Mutations in a minibinder against a probable nicotinate-nucleotide adenylyltransferase

The target is a probable nicotinate-nucleotide adenylyltransferase from Gammaproteobacteria incertae sedis.

Target sequence: MIGFYGGSFDPVHYGHLHTARAIKEELNLTQLFLMPCKEPVHKDELQFSNQQRLEMLTLALDEFEELKIDTREMERKSASYTIDTLKQIKMDYPDEIVALIIGADSFKVLDTWKDCQQFKAYAQLVVLPRHSNIPHSNLDFDAYFAKTALVNVSSTQIRSKIHNHQDLSGLLPENIINYLRDL

Starting binder sequence: QELTKEELEARLEEAKELFRQGRYEEAQEIAEEAEKRYVRVQRQYPEAFGVIVEFNQLLGEVRRAQQ

All structures and binding outcomes here are predictions from modeled interfaces, not measurements.

In the model, Tyr38→Trp renders the binder less sticky toward the target. Tyr38, on the binder's second helix, lies against the target's Ile97 and Gln124 and hydrogen-bonds to the latter. Trp keeps only the contact with Ile97, and the binder's Phe49 loses its own contact with that residue. The larger ring apparently does not repay these losses here. The starting binder remains the parent sequence, the best design so far and the base for the next mutation.

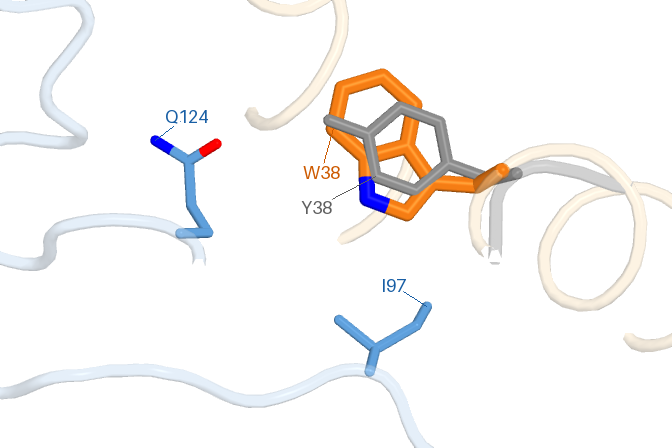
Tyr38→Trp beside the target's Ile97 and Gln124, with the old side chain in gray, the new one in orange and target residues in blue. Throughout, dashed lines are the polar contacts of just the one model drawn; only those that persist from model to model count as bonds in the text.

The binder with Val39→Leu is a predicted hit comparable to the parent sequence. Val39, also on the second helix, rests on Asp95 and Ile97 in a target loop, and the longer Leu reaches Glu96 as well. Meanwhile the binder's Tyr38 stops packing against the target's Gln124, and Phe49 leaves the target's Ile97. Gain and loss may cancel, and the mutation is not kept.

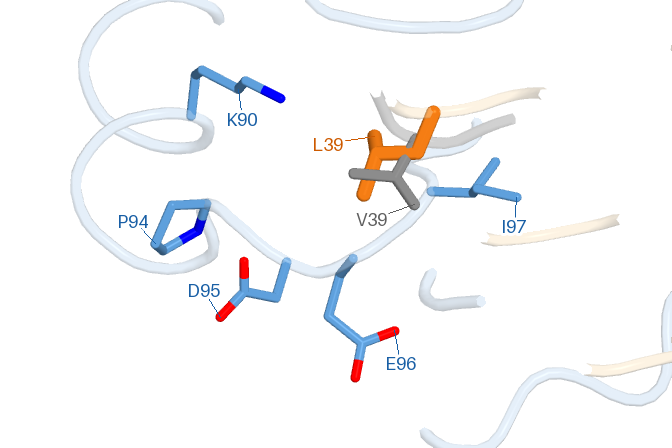
Val39→Leu with the target's Lys90 and Pro94 through Ile97.

Set against the parent sequence, the Gln57→Tyr variant is predicted to bind far more weakly. Gln57, on the binder's third helix, hydrogen-bonds to the backbone of the target's Glu26. Tyr merely lies against that residue, and the binder's Tyr38 also loses its packing on the target's Gln124. A flexible amide seems to suit this exposed backbone better than a rigid ring, so Gln57 stays.

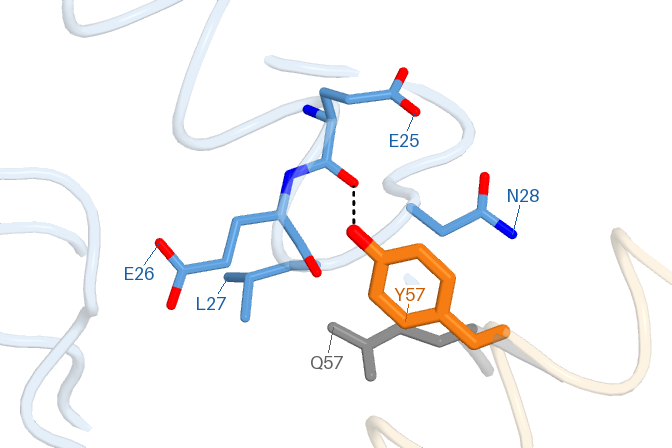
Gln57→Tyr with the target's Glu25 through Asn28.

Asn56→Asp renders the binder far less sticky in the prediction. Asn56, on the third helix, touches the target's Met1 and hydrogen-bonds to the backbone of Leu27 and Asn28, while its own backbone bonds to Asn28. With Asp, the model finds no reliable placement for the binder. Asp has nearly the same shape but is charged and cannot donate a side-chain hydrogen bond, a likely mismatch with backbone carbonyls. Asn56 is retained.

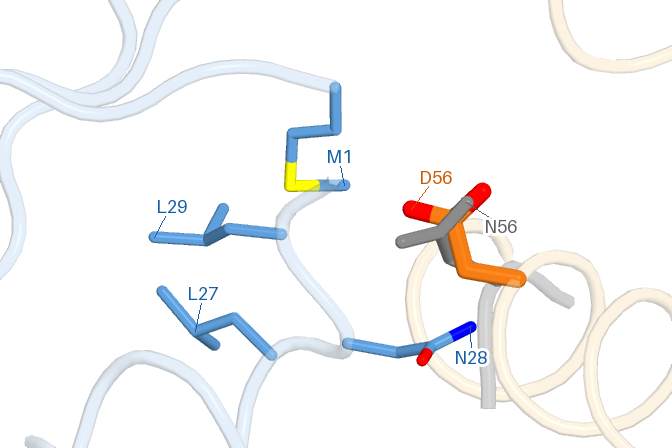
Asn56→Asp with the target's Met1, Leu27, Asn28 and Leu29.

The binder with Arg43→Lys is a stronger predicted hit than the parent sequence. From the second helix, both side chains rest on the target's Ala121, and both are positively charged. The contacts do not explain the gain, though it suggests that Arg's bulky guanidinium group is unnecessary here. This design becomes the parent sequence.

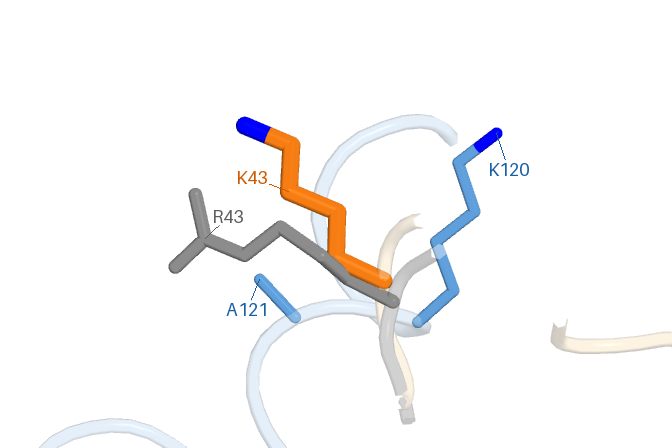
Arg43→Lys beside the target's Lys120 and Ala121.

Compared with the parent sequence, the Gln42→Lys + Phe49→Ile + Asn56→Ser variant is expected to bind far more weakly. In the parent, Gln42 on the second helix hydrogen-bonds to the backbone of the target's Lys120. Phe49, on the third, sits among the target's Met1, Ile97, Gln124, Val126 and Tyr144. The variant cannot be docked with confidence. It gives up that aromatic ring and the amides at 42 and 56 together, so no single mutation can be blamed, and none is kept.

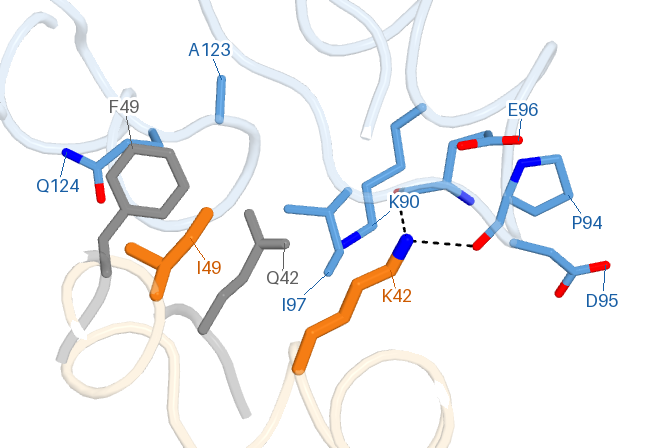
Phe49→Ile and Gln42→Lys with the target's Lys90, Pro94 through Ile97, Ala123 and Gln124.

As modeled, Pro46→Lys makes the binder less sticky toward the target. Pro46, early in the third helix, lies against the target's Asp142. Lys keeps that contact and adds a salt bridge to the target's Asp140, and the binder's Glu47 is no longer close to the like charge of Asp142. Both changes look helpful, but Phe49 loses contact with the target's Ile97. Proline's rigidity may help position the helix, and an exposed salt bridge is often worth little. Pro46 stays.

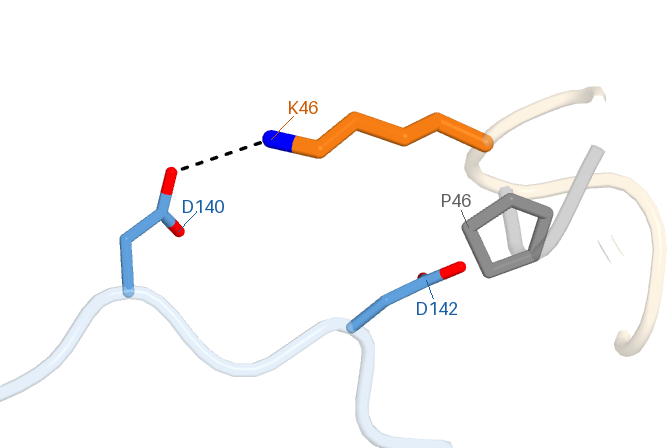
Pro46→Lys near the target's Asp140 and Asp142, with the old binder laid onto the new pose.

The binder with Leu59→Gly is a far weaker predicted hit than the parent sequence. Either residue only grazes the target's Asn28, and the binder's Arg63 even gains a hydrogen bond to it, so the contacts do not account for the drop. Glycine favors helices poorly and has no side chain to pack, which could loosen the third helix. The mutation is dropped.

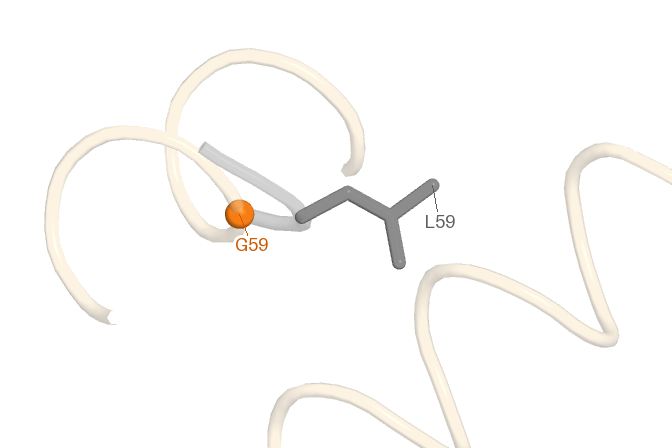
Leu59→Gly, with no target residue close enough to be drawn.

Against the parent sequence, the Glu47→Asp + Val53→Glu + Asn56→Phe variant is computed to bind far more weakly. All these positions are on the third helix, where Glu47 lies near the target's Asp142 and Val53 packs against the target's Leu27 and Tyr144. No dependable bound structure emerges. Plausible causes are a charge on that hydrophobic patch and a ring in place of Asn56's hydrogen-bonding amide, but this design cannot separate them. The parent sequence stands.

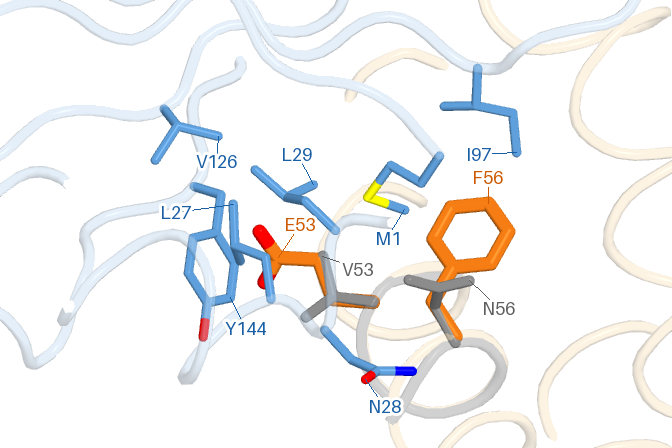
Asn56→Phe and Val53→Glu with the target's Met1, Leu27 through Leu29, Ile97, Val126 and Tyr144, the variant laid onto the earlier design's pose.

Val39→Ala leaves the binder far less sticky in the model. Where Val sits firmly on the target's Asp95 and Ile97, Ala only brushes Lys90, Asp95, Glu96 and Ile97. The binder's Tyr38 also stops packing on the target's Gln124. Since Leu is tolerated at 39, the position appears to need more nonpolar bulk than a methyl group provides. Ala is not adopted.

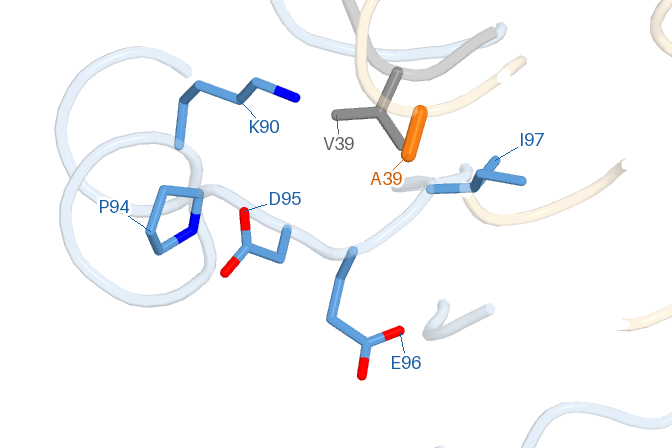
Val39→Ala with the target's Lys90 and Pro94 through Ile97.

The binder with Val39→Ala + Phe49→Leu + Val53→Gly is predicted to be a far weaker hit than the parent sequence. Each mutation shrinks a nonpolar side chain, thinning the contact with the target's Ile97 loop and the surface around Leu27 and Tyr144, and the model cannot settle on a pose. Val39→Ala is already very costly alone, so the share of the other two is unknown. None is carried forward.

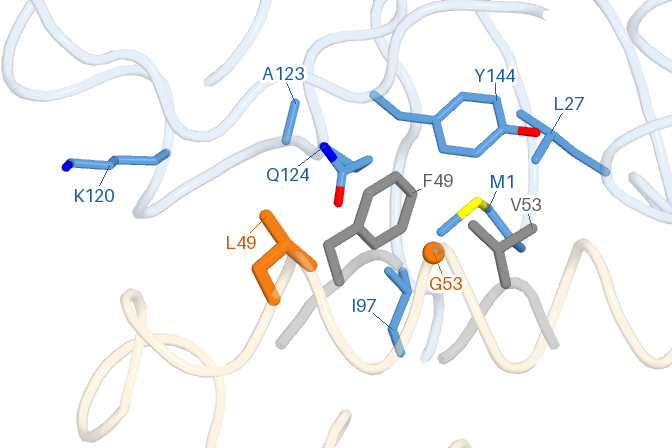
Phe49→Leu and Val53→Gly with the target's Met1, Leu27, Ile97, Lys120, Ala123, Gln124 and Tyr144.

Next to the parent sequence, the Phe49→His variant is predicted to bind far more weakly. His gives up the target's Met1, Ile97, Val126 and Tyr144, instead hydrogen-bonding to the backbone of Lys120 and lying against Ala123 and Gln124. The whole binder shifts. Its Gln42 and Gly50 find new hydrogen bonds, but Glu35 leaves the target's Ile97 and Tyr38 leaves the target's Gln124. The largely hydrophobic site seems to need a nonpolar ring to hold the pose, and Phe49 stays.

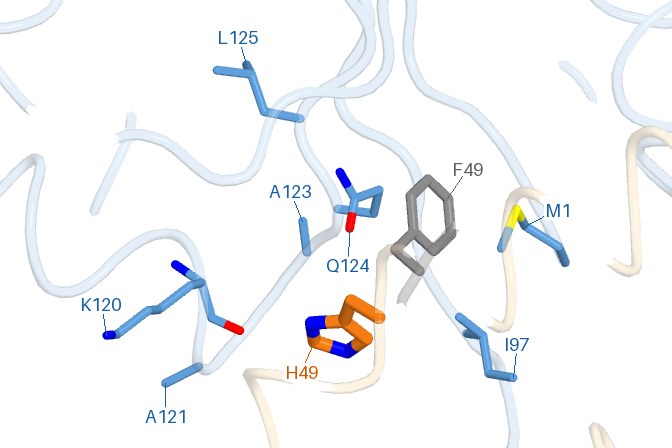
Phe49→His with the target's Met1, Ile97, Lys120, Ala121 and Ala123 through Leu125.

By prediction, Gln42→Met + Val53→Ile + Asn56→Ala renders the binder far less sticky. Met42 loses the bond to the target's Lys120 backbone and finds no stable partner, while Ala56 only skims the target's Met1, Leu27 and Asn28. Ile53 adds the target's Met1 to its contacts and the binder's Arg63 bonds to Asn28, but Phe49 leaves the target's Ile97. The missing amides probably outweigh the gains, although the effects are not isolated. The design is set aside.

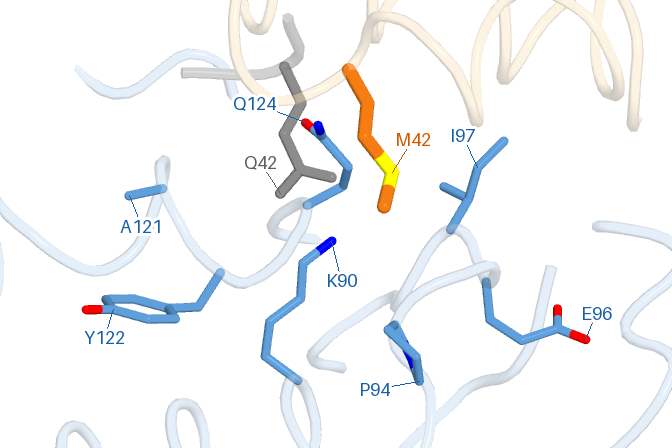
Gln42→Met with the target's Lys90, Pro94, Glu96, Ile97, Ala121, Tyr122 and Gln124.

The binder with Tyr38→Trp, now made alongside Lys43, is a stronger predicted hit than the parent sequence. Tyr's hydrogen bond and Phe49's contact with the target's Ile97 are lost as before, but this time Trp packs against the target's Gln124 as well as Ile97. That broader coverage may explain the reversal. The two backgrounds differ only at position 43, so the benefit looks sensitive to context or to small differences in the modeled pose. This design becomes the parent sequence.

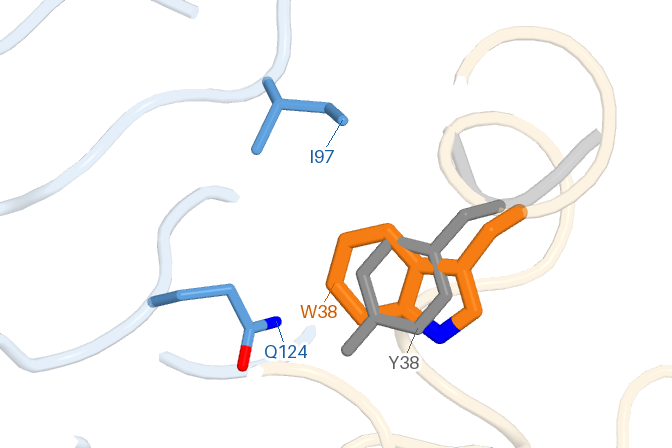
Tyr38→Trp beside the target's Ile97 and Gln124.

Compared with the parent sequence, the Glu35→Met + Lys43→Ala + Ile52→Val variant is expected to bind more tightly. Met35, on the second helix, keeps Glu's contact with the target's Ile97 and offers it a more hydrophobic partner. Ala43 still meets the target's Ala121, and Val52, like Ile, only grazes the target's Met1 and Ile97. The binder's Gln42 trades its bond to the Lys120 backbone for one to the target's Gln124. Any of these changes could contribute, and all three mutations pass into the parent sequence.

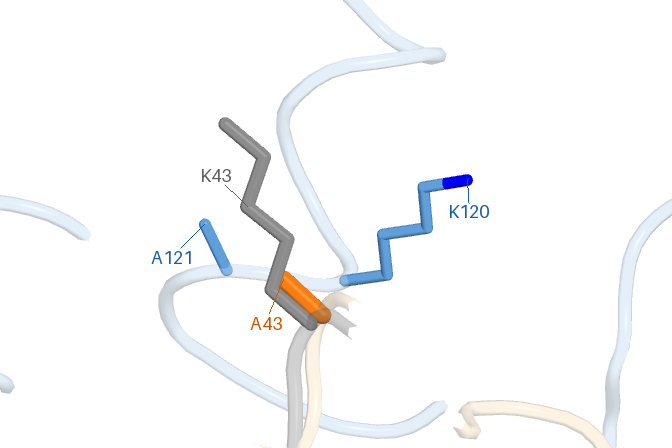
Lys43→Ala beside the target's Lys120 and Ala121.

In the model, Glu7→Asn + Val39→Leu + Leu59→Val makes the binder stickier toward the target. Position 7, on the first helix, has no lasting target contact with either residue, and position 59 still just brushes the target's Asn28. Val39 touches only the target's Ile97 in this parent, whereas Leu also covers Asp95 and Glu96. That is the clearest change at the interface, but Leu39 alone was neutral earlier and cannot be given the credit. The three mutations are carried forward together.

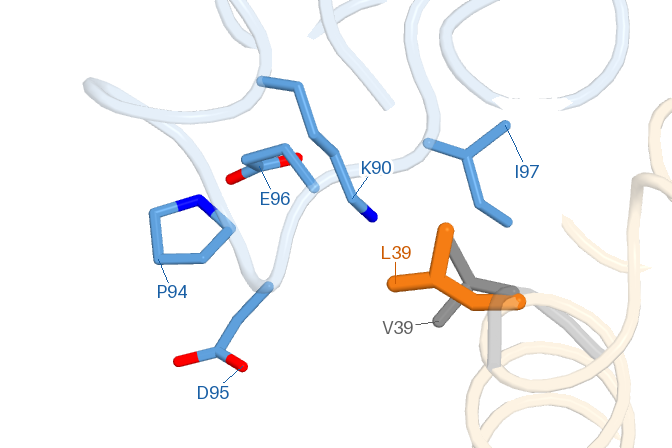
Val39→Leu with the target's Lys90 and Pro94 through Ile97.

The binder with Trp38→Phe + Asn56→Arg + Arg63→Leu is a far weaker predicted hit than the parent sequence. Phe38 still lies against the target's Ile97 and Gln124, and position 63 makes no consistent contact before or after. Arg56 retains the contacts with the target's Met1 and Asn28 but loses the hydrogen bond to the Leu27 backbone. Arg may be too long to bridge that backbone as Asn does, though the other mutations could share the cost. The parent sequence is unchanged.

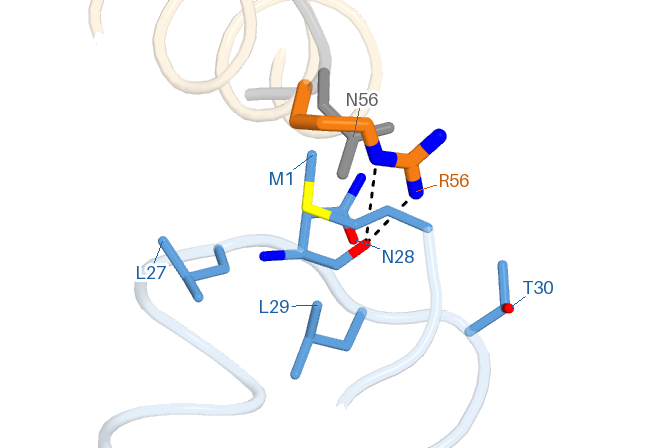
Asn56→Arg with the target's Met1 and Leu27 through Thr30.

Set against the parent sequence, the Trp38→Leu variant is predicted to bind more weakly. Leu keeps no stable hold on the target, where Trp covers Ile97 and Gln124. The binder's Phe49 regains Ile97, but Ala43 leaves the target's Ala121. Gln42 exchanges its hydrogen bonds to the target's Ala121 backbone and Gln124 for simple packing on Ala121 and Tyr122. Position 38 seems to need the reach of an aromatic ring, and Trp38 stays.

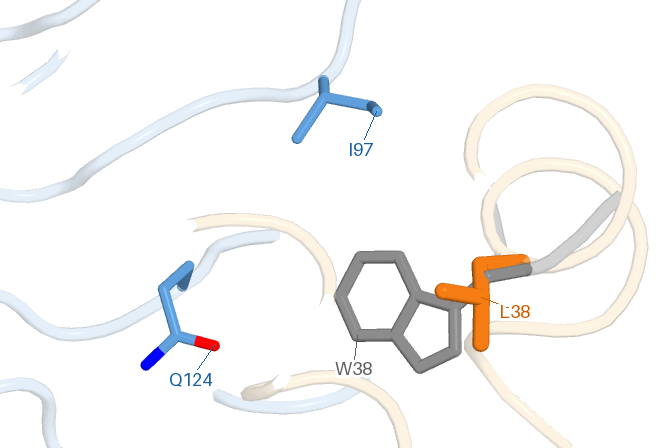
Trp38→Leu beside the target's Ile97 and Gln124.

The best design overall carries Glu7→Asn + Glu35→Met + Tyr38→Trp + Val39→Leu + Arg43→Ala + Ile52→Val + Leu59→Val. It is predicted to bind far better than the starting binder, with a confidently modeled interface.

Final binder sequence: QELTKENLEARLEEAKELFRQGRYEEAQEIAEEAMKRWLRVQAQYPEAFGVVVEFNQLVGEVRRAQQ

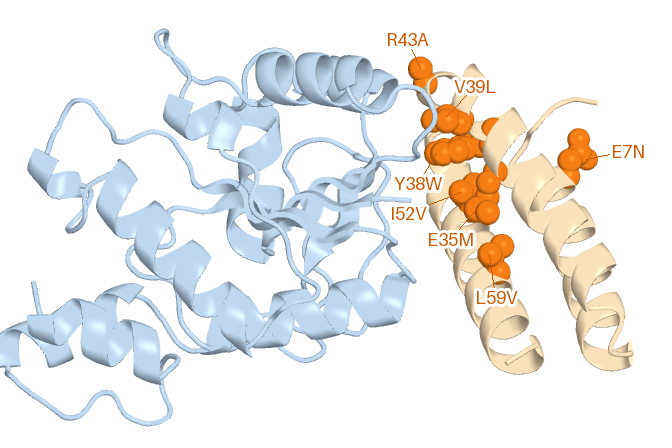
The whole final complex, with the target in pale blue, the binder in pale orange and side chains that differ from the start as orange spheres.

On the binder's second helix, the predictions favor nonpolar coverage of the target's Ile97 and its neighbors: a large aromatic at 38, ideally one that also packs on Gln124, and Val or Leu at 39. Met35 and Ala43 fit, though each is supported only in combination. Gln42 supplies hydrogen bonds to the target's Gln124 and Ala121 backbone.

On the third helix, they favor Pro46 against the target's Asp142, Phe49 among Met1, Gln124, Val126 and Tyr144, and a nonpolar residue such as Val53 against Leu27 and Tyr144. The target's backbone from Glu26 to Asn28 is best served by the neutral amides of Asn56 and Gln57, and every design that replaces either is predicted to be far weaker. The predictions argue against shrinking 39 to Ala or 38 to Leu, putting a polar ring at 49 or glycine at 59, and giving up Pro46 for a salt bridge.